# Exploring a minibinder for an AMP-binding enzyme domain

The target is an AMP-binding enzyme C-terminal domain-containing protein from unclassified Candidatus Hydrogenedentes. The sequence used here may be just one domain of it.

Target: MFKTGGENVFPCEIETVLEAHPAVLYSAVIAAPDNIYDEVAHAHVMVVPGAKVTVEELEAWCREHLASFRVPRILRIHPSLPLLASGKVDKLRLREMTEET

Starting 77-residue minibinder: ELEILRAAVYIAKRSGNRRLIRRVYNILKKMLRSVIVQLIEVEDENSEEGRELKEELDIISELLNILIPEIEKNRNQ

Folding the sequences together gives this model.
């Protein structure tokens, strides 16, 4: 859980919505610093290889299914995401990869 | 093995049966996730095991991409 503009944001709520999209295979939402809102949601998605879905379609999907303050500020589609042996996304590794360039 | 799954995909799509389409989709999605995890654990992606896993990934992905539009179509009513 983190706060965006004083509202509680739970990454799992956003991840559940993203993963309900049939083209989405994995997702991970992490908090990123923001000068105005304290922290904002960054969504990182891996889609089924060869799926035609775009970032814009996934953003529209989020706006359709989430309250506005929960919609990710940034959404990125990756060819792969770092995974734990359990099959869950390794968010610590993901944060390191996105912060290092 | 994967040829059986390919036949199941085309049968499900042809049927128009929403429950069957979703069931086959869920099976394939689970299989794809398993293949991805196995590929991460392979030391040499160019080994026979790595090449076989890449081939499975490609086939399962192809089959999922056949069903994804059917699921999206049915979601809209």
């Amino acid at each position: 859980m983190f706060k965006t503009g004083g509202e509680n944001v739970f990454p799992c709520e956003i991840e559940t919505v993203l993963e309900a999209h049939p083209a989405v295979l994995y997702s991970a939402v992490i908090a990123a610093p923001d000068n105005i809102y304290d922290e904002v949601a960054h969504a990182h998605v891996m889609v089924v290889p060869g799926a035609k879905v775009t970032v814009e379609e996934l953003e529209a999907w989020c706006r359709e299914h989430l309250a506005s303050f929960r919609v990710p500020r940034i959404l990125r589609i990756h060819p792969s995401l770092p995974l734990l042996a359990s099959g869950k996304v390794d968010k610590l590794r993901l944060r390191e990869m996105t912060e290092e360039t | 093995e994967l040829e059986i799954l390919r036949a199941a995909v085309y049968i499900a799509k042809r049927s128009g049966n929403r429950r069957l389409i979703r069931r086959v989709y869920n099976i394939l999605k689970k299989m794809l996730r398993s293949v991805i995890v196995q590929l991460i654990e392979v030391e040499d992606e160019n080994s026979e095991e790595g090449r076989e896993l890449k081939e499975e990934l490609d086939i399962i992905s192809e089959l999922l991409n056949i069903l994804i539009p059917e699921i999206e179509k049915n979601r809209n009513q």

The site is built largely from the target's loops (H21 to V24, V48 to A51, and the region around L83), with strand residues L25 and Y26 and helical W61. The binder meets it with helix 2 (Y25 to I40) and helix 3 (S61 to R75).

All structures and binding outcomes here are predictions, with no experimental measurements behind them. Each candidate carries substitutions in the binder and is compared with the parent sequence, the best design so far.

## S61E/N65K

Per the model, S61E/N65K probably impairs recognition of the target. On helix 3, E61 still rests against target P49, but K65 trades asparagine's hydrogen bonds to the target's P49 and A51 backbone for contact with G50. The binder also shifts, so those bonds may help position it.

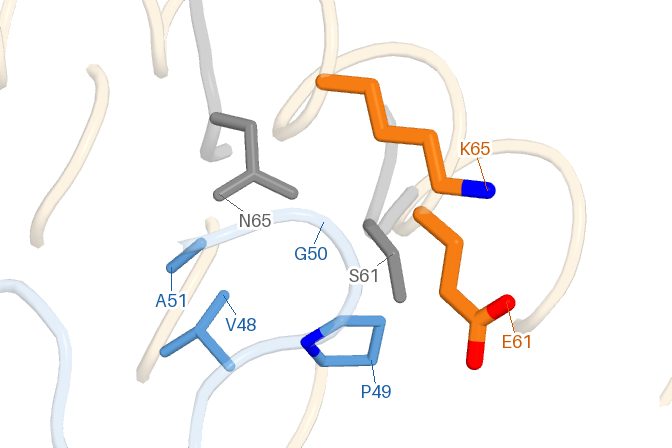
S61E/N65K near target V48 to A51, with old side chains in gray, new ones in orange and target residues in blue. The close-ups each come from a single predicted structure, whose polar contacts are dashed; the description keeps to bonds found in a majority of the models.

## Y25L/V37A/N65H/E72K

Y25L/V37A/N65H/E72K is predicted to reduce affinity relative to the parent sequence. H65 keeps asparagine's hydrogen bonds, and K72 forms a salt bridge with target E57. However, leucine at binder position 25 lacks the hydroxyl that bonds to target P22's backbone, a possible cost. A37 gives up only glancing contacts.

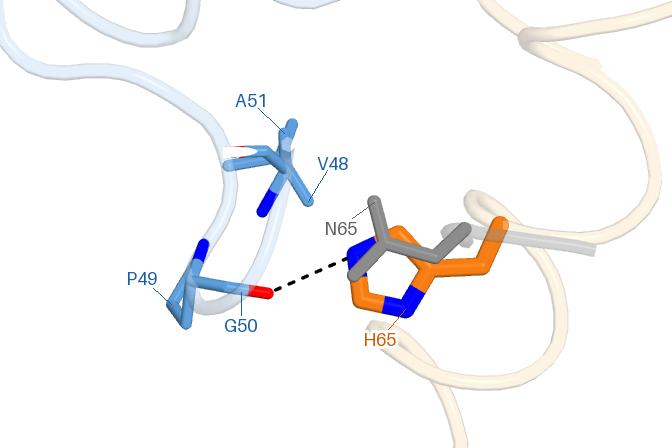
N65H beside target V48 to A51.

## N65D/I68T/E72D/R75L

The N65D/I68T/E72D/R75L variant is expected to bind much worse. Along helix 3, D65, T68 and D72 all lose steady contact, though L75 touches target P22 and W61. Aspartate cannot donate hydrogen bonds as asparagine does, and threonine offers less nonpolar surface than I68, which covers target P22, A23 and V48.

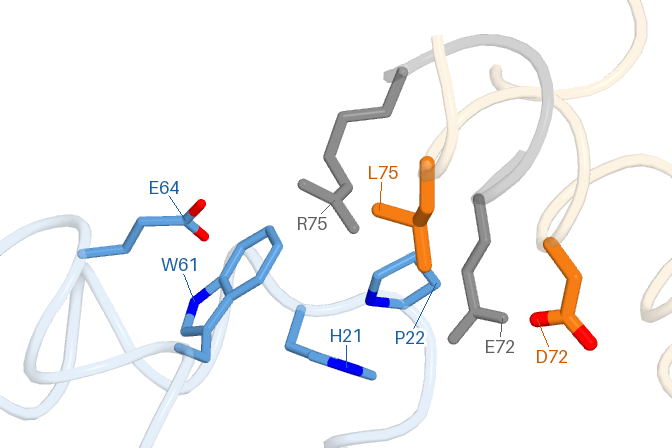
E72D and R75L near target H21, P22, W61 and E64.

## K29M/L57S/I68Q/R75D

The binder bearing K29M/L57S/I68Q/R75D is modelled as engaging the target far less tightly than the parent sequence. No reliable complex emerges. Methionine cannot replace K29's hydrogen bond to the backbone of target V24, and glutamine brings a polar group to I68's nonpolar patch, but neither is tested alone.

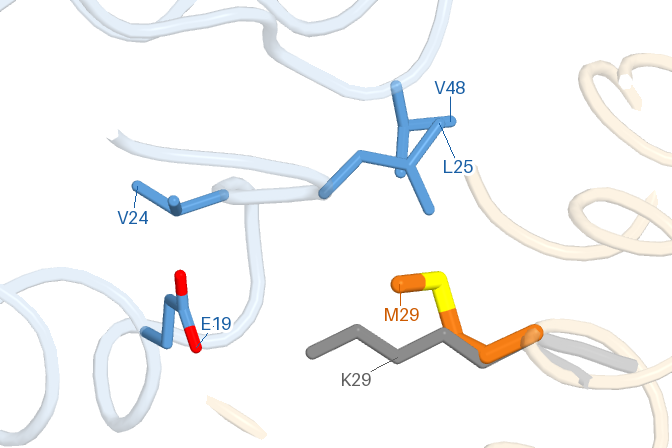
K29M, overlaid on the parent's pose, near target E19, V24, L25 and V48.

## N65L/I68W/I71W/R75V

The N65L/I68W/I71W/R75V variant is predicted to leave the binder much less able to bind. All four new side chains touch the target, but L65 cannot make asparagine's hydrogen bonds, and W68 reaches target A51 instead of V48. Extra hydrophobic bulk on helix 3 seems a poor exchange for the original fit.

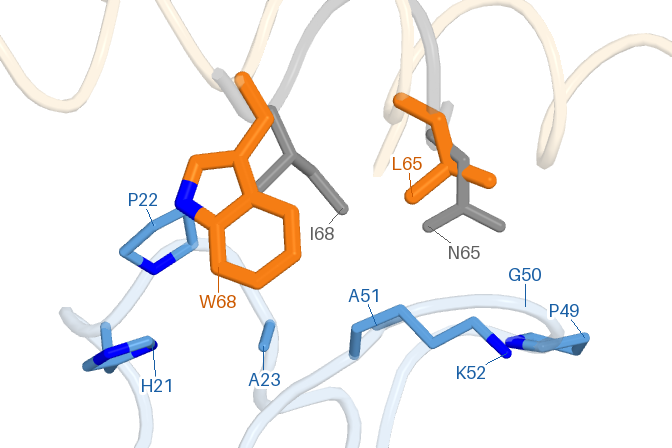
N65L and I68W near target H21 to A23 and P49 to K52.

## Y25H/K29L/S61A/I68G

In the model, Y25H/K29L/S61A/I68G severely impairs recognition, and the binder has no dependable placement. Glycine removes I68's packing surface and tends to destabilize helices, while leucine cannot form K29's hydrogen bond. Either could contribute.

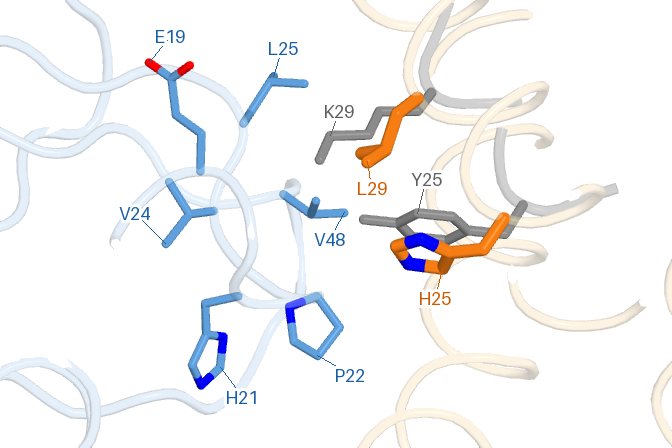
Y25H and K29L near target E19, P22, V24 and L25.

## Y25F/K29E

Y25F/K29E is predicted to reduce affinity sharply, leaving the binding geometry uncertain. These helix 2 residues originally hydrogen-bond to the backbone of target P22 and V24. Neither phenylalanine nor glutamate has a side-chain donor, which plausibly explains the loss.

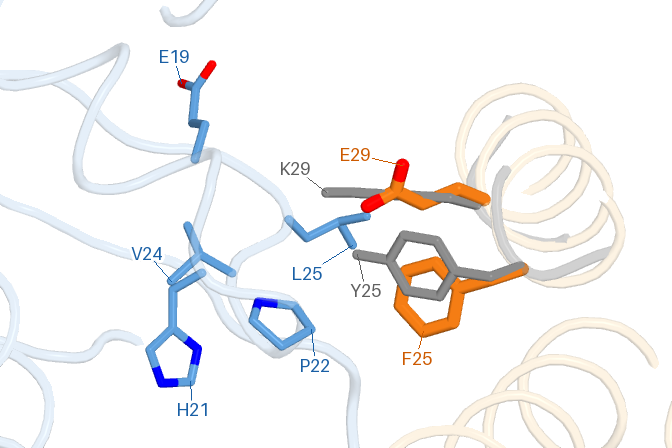
Y25F and K29E, overlaid on the parent's pose, near target E19, P22, V24 and L25.

## L32M/L64I

The L32M/L64I variant is computed to bind much worse. M32 keeps leucine's contacts with target L25 and V48 and adds P49, while I64 still meets V48. Binder S61 loses its contact with P49, but that hardly explains so large a drop.

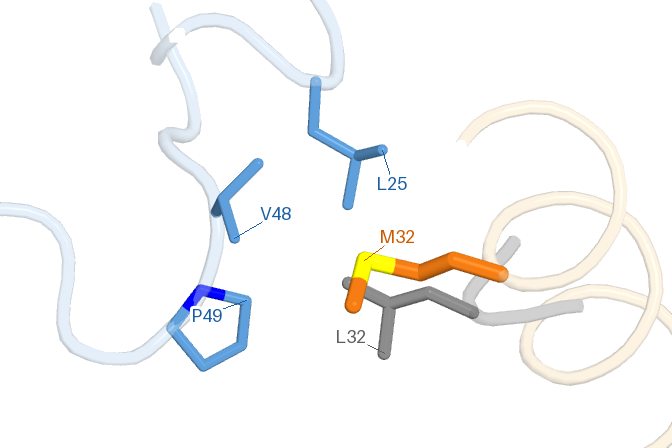
L32M beside target L25, V48 and P49.

## L32G/R33L/N65F/R75K

With L32G/R33L/N65F/R75K, the binder is expected to engage far less tightly, and no convincing arrangement is found. Glycine removes L32's side chain from target L25 and V48. L33 and F65 cannot offer the original hydrogen bonds to the target's backbone, so both helices probably lose support.

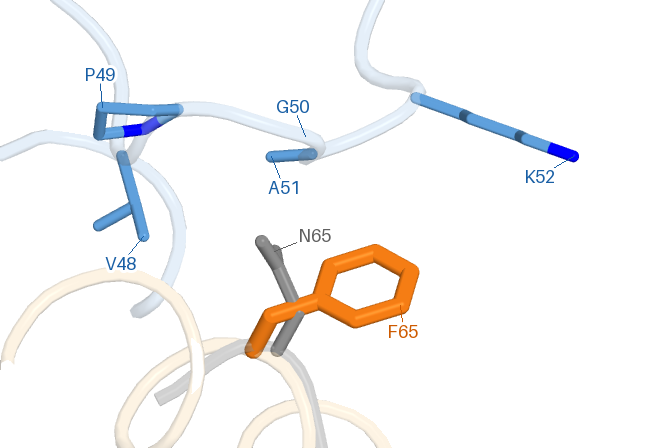
N65F near target V48 to K52.

## K29E/I36L/I68V/E72D

K29E/I36L/I68V/E72D is predicted to leave the binder much less able to bind, with no trustworthy pose. Position 29 again loses its donor, while the shorter V68 and D72 may struggle to reach target P22. The effect of reshaping I36, which lies against target Y26, cannot be separated out.

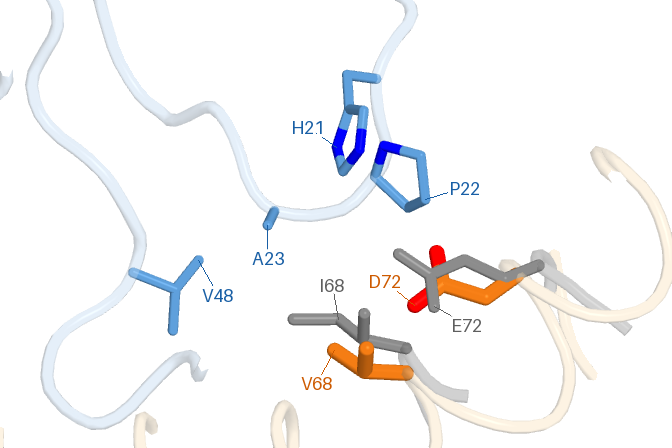
I68V and E72D, overlaid on the parent's pose, near target H21, P22, A23 and V48.

## Y25W/I40F

According to the model, Y25W/I40F greatly impairs recognition. W25 keeps the hydrogen bond to target P22 and adds V48, while F40 extends from target L83 to L84. But the binder shifts, separating its L32 from target V48 and its I36 from target Y26. The larger rings may disturb how helix 2 sits.

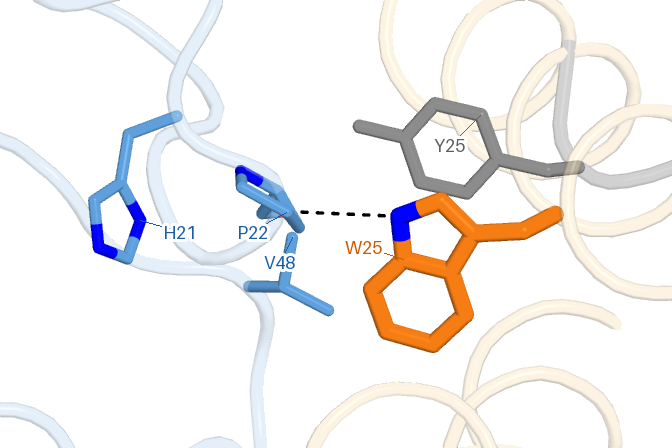
Y25W beside target H21, P22 and V48.

## I36V/N65F

I36V/N65F is predicted to reduce affinity greatly, and the complex cannot be modelled reliably. Valine shortens the side chain facing target Y26. Phenylalanine puts a bulky ring where N65 bonds to the target's P49 and A51 backbone, perhaps the more disruptive change.

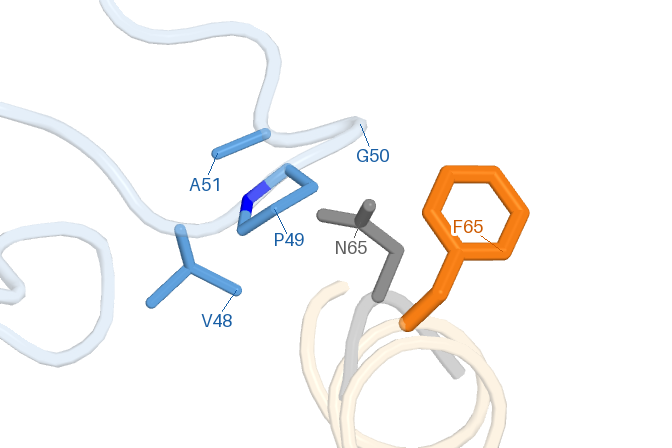
N65F near target V48 to A51.

## R33K/I40Q

The R33K/I40Q variant is predicted to bind better and becomes the parent sequence. K33 preserves arginine's packing against target L25 and Y26 and its bond to L25's backbone. Q40 still touches target L83, and its amide adds a hydrogen bond to the backbone of L81. That bond is a plausible source of the gain, though the substitutions arrive together.

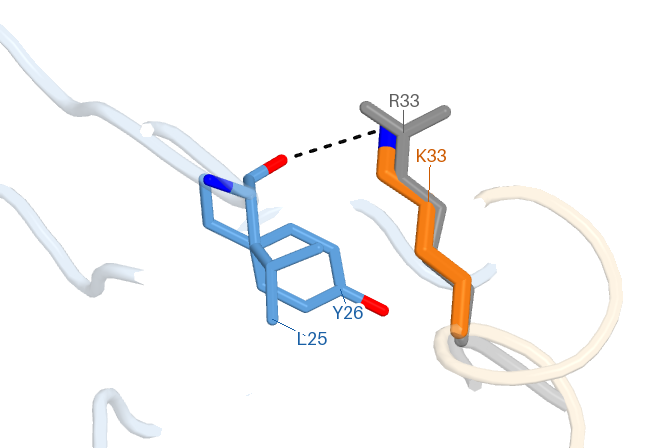
R33K beside target L25 and Y26.

## L32W/Q40A/I71W/R75Q

The binder bearing L32W/Q40A/I71W/R75Q is expected to engage less tightly than the new parent sequence. W32 spreads across target L25, Y26, M46 and P49, while W71 moves from target P22 to E56 and E57. A40 and Q75 lose steady contact, and in the shifted pose binder Y25 loses its hydrogen bond. The new ring contacts apparently do not compensate.

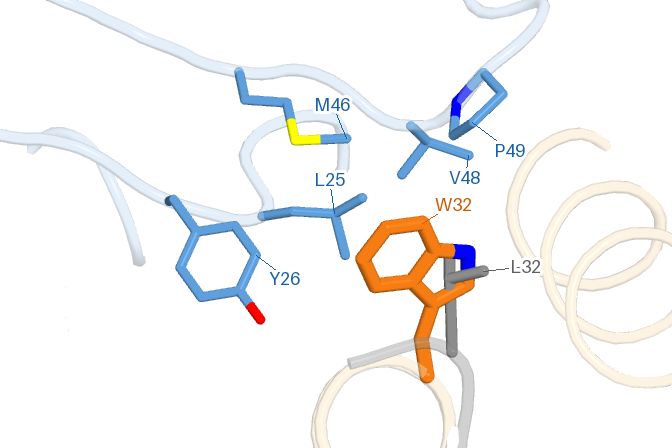
L32W among target L25, Y26, M46, V48 and P49.

## E1S/E45K/N46E/I60L

E1S/E45K/N46E/I60L is predicted to leave the binder better able to bind, and all four substitutions are carried forward. Three lie in loops and L60 in helix 3, and none steadily touches the target before or after. Binder K33 gains a backbone hydrogen bond with target Y26, but the contacts do not show why these substitutions would help.

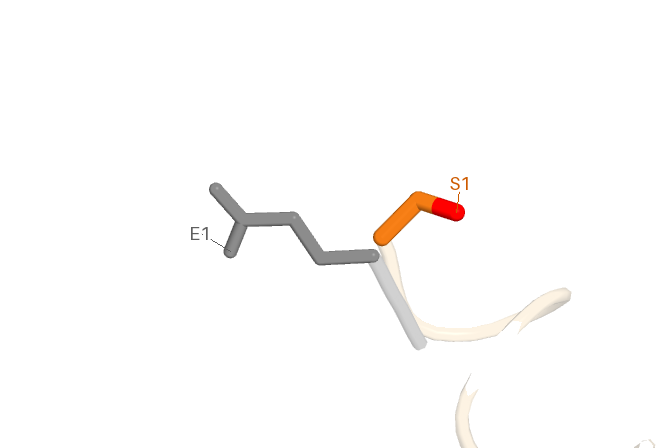
E1S, with no target residue close enough to be drawn.

## Y25H/I36V

Per the model, Y25H/I36V strongly impairs recognition, yielding no credible pose. In the parent sequence, Y25 bonds to target P22 and I36 lies against target Y26 and M46. Both replacements are smaller and might loosen helix 2 in this sequence context.

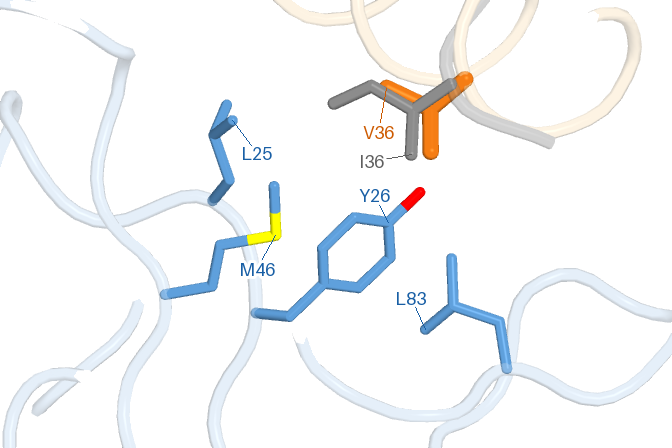
I36V, overlaid on the parent's pose, near target L25, Y26, M46 and L83.

## K29H/E41Q

K29H/E41Q is predicted to roughly preserve affinity, and the parent sequence stays. Histidine keeps lysine's hydrogen bond to target V24 and its packing against L25, suggesting that a donor matters more here than a full positive charge. Q41, like E41, only grazes target A85.

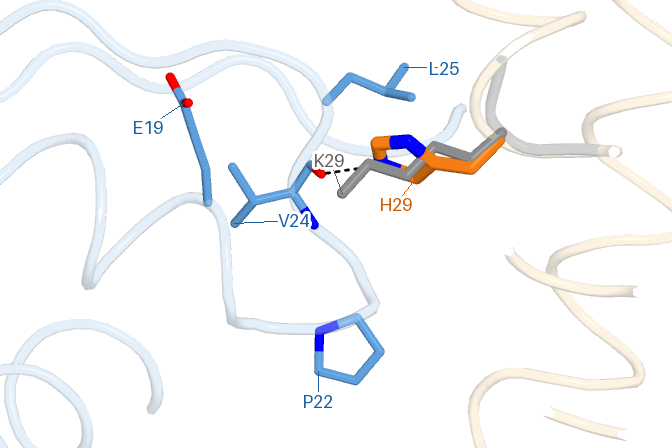
K29H near target E19, P22, V24 and L25.

## V24T/K29H

The V24T/K29H variant is computed to bind about as well as the parent sequence and is not adopted. Binder position 24 makes no lasting contact as valine or threonine. H29 again bonds to the target's V24 backbone, supporting histidine as a stand-in for lysine.

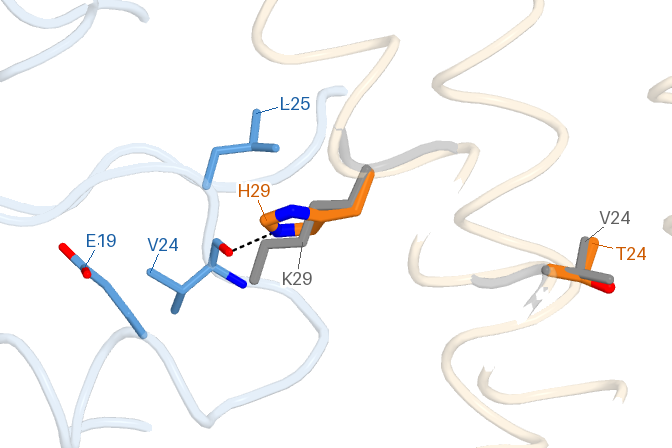
V24T and K29H near target E19, V24 and L25.

## Y25H/K33R/I36V/V37A

The binder bearing Y25H/K33R/I36V/V37A is predicted to engage about as tightly as the parent sequence, which is retained. H25 bonds to target P22, V36 still meets target Y26 and M46, and A37 remains peripheral. R33 makes a bond to target L25's backbone that K33 lacks in this parent. Since Y25H/I36V alone fares far worse, K33R, V37A or both appear to compensate.

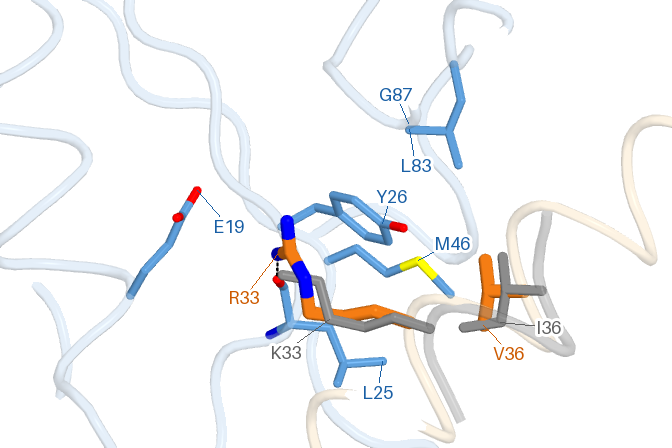
K33R and I36V near target L25, Y26, M46 and L83.

## The final design

The best design combines R33K/I40Q with E1S/E45K/N46E/I60L. It is predicted to bind better than the starting design, with a confidently modelled interface.

Final sequence: SLEILRAAVYIAKRSGNRRLIRRVYNILKKMLKSVIVQLQEVEDKESEEGRELKEELDILSELLNILIPEIEKNRNQ

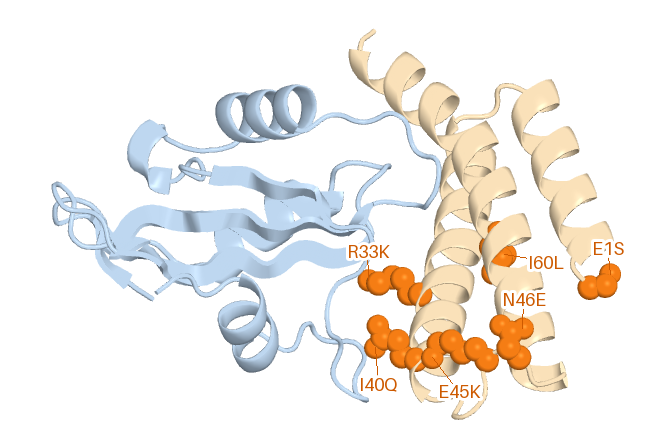
The final complex, with the target in pale blue, the binder in pale orange and side chains that differ from the start as orange spheres.

## What this target wants from a binder

The predictions favor side chains that can donate hydrogen bonds to the target's exposed backbone. On the binder, that means tyrosine at 25 for P22, lysine or histidine at 29 for V24, glutamine at 40 for L81, and asparagine at 65 for P49. Lysine or arginine suits position 33, against target L25 and Y26. Histidine at 25 depends on the surrounding sequence.

Between these polar contacts, the models favor medium-sized aliphatic residues: binder L32 against target L25 and V48, I36 against Y26 and M46, L64 against V48, and I68 across P22, A23 and V48. Binder S61, I71, E72 and R75 complete the helix 3 surface, touching target P49, P22 and W61.

The predictions argue against removing the donors, shrinking I68 or making it polar, and adding large aromatic rings to gain contact. Every candidate that alters L32, N65 or I68 fares worse, although always alongside other substitutions, so the evidence is firmer for the overall pattern than for any single residue.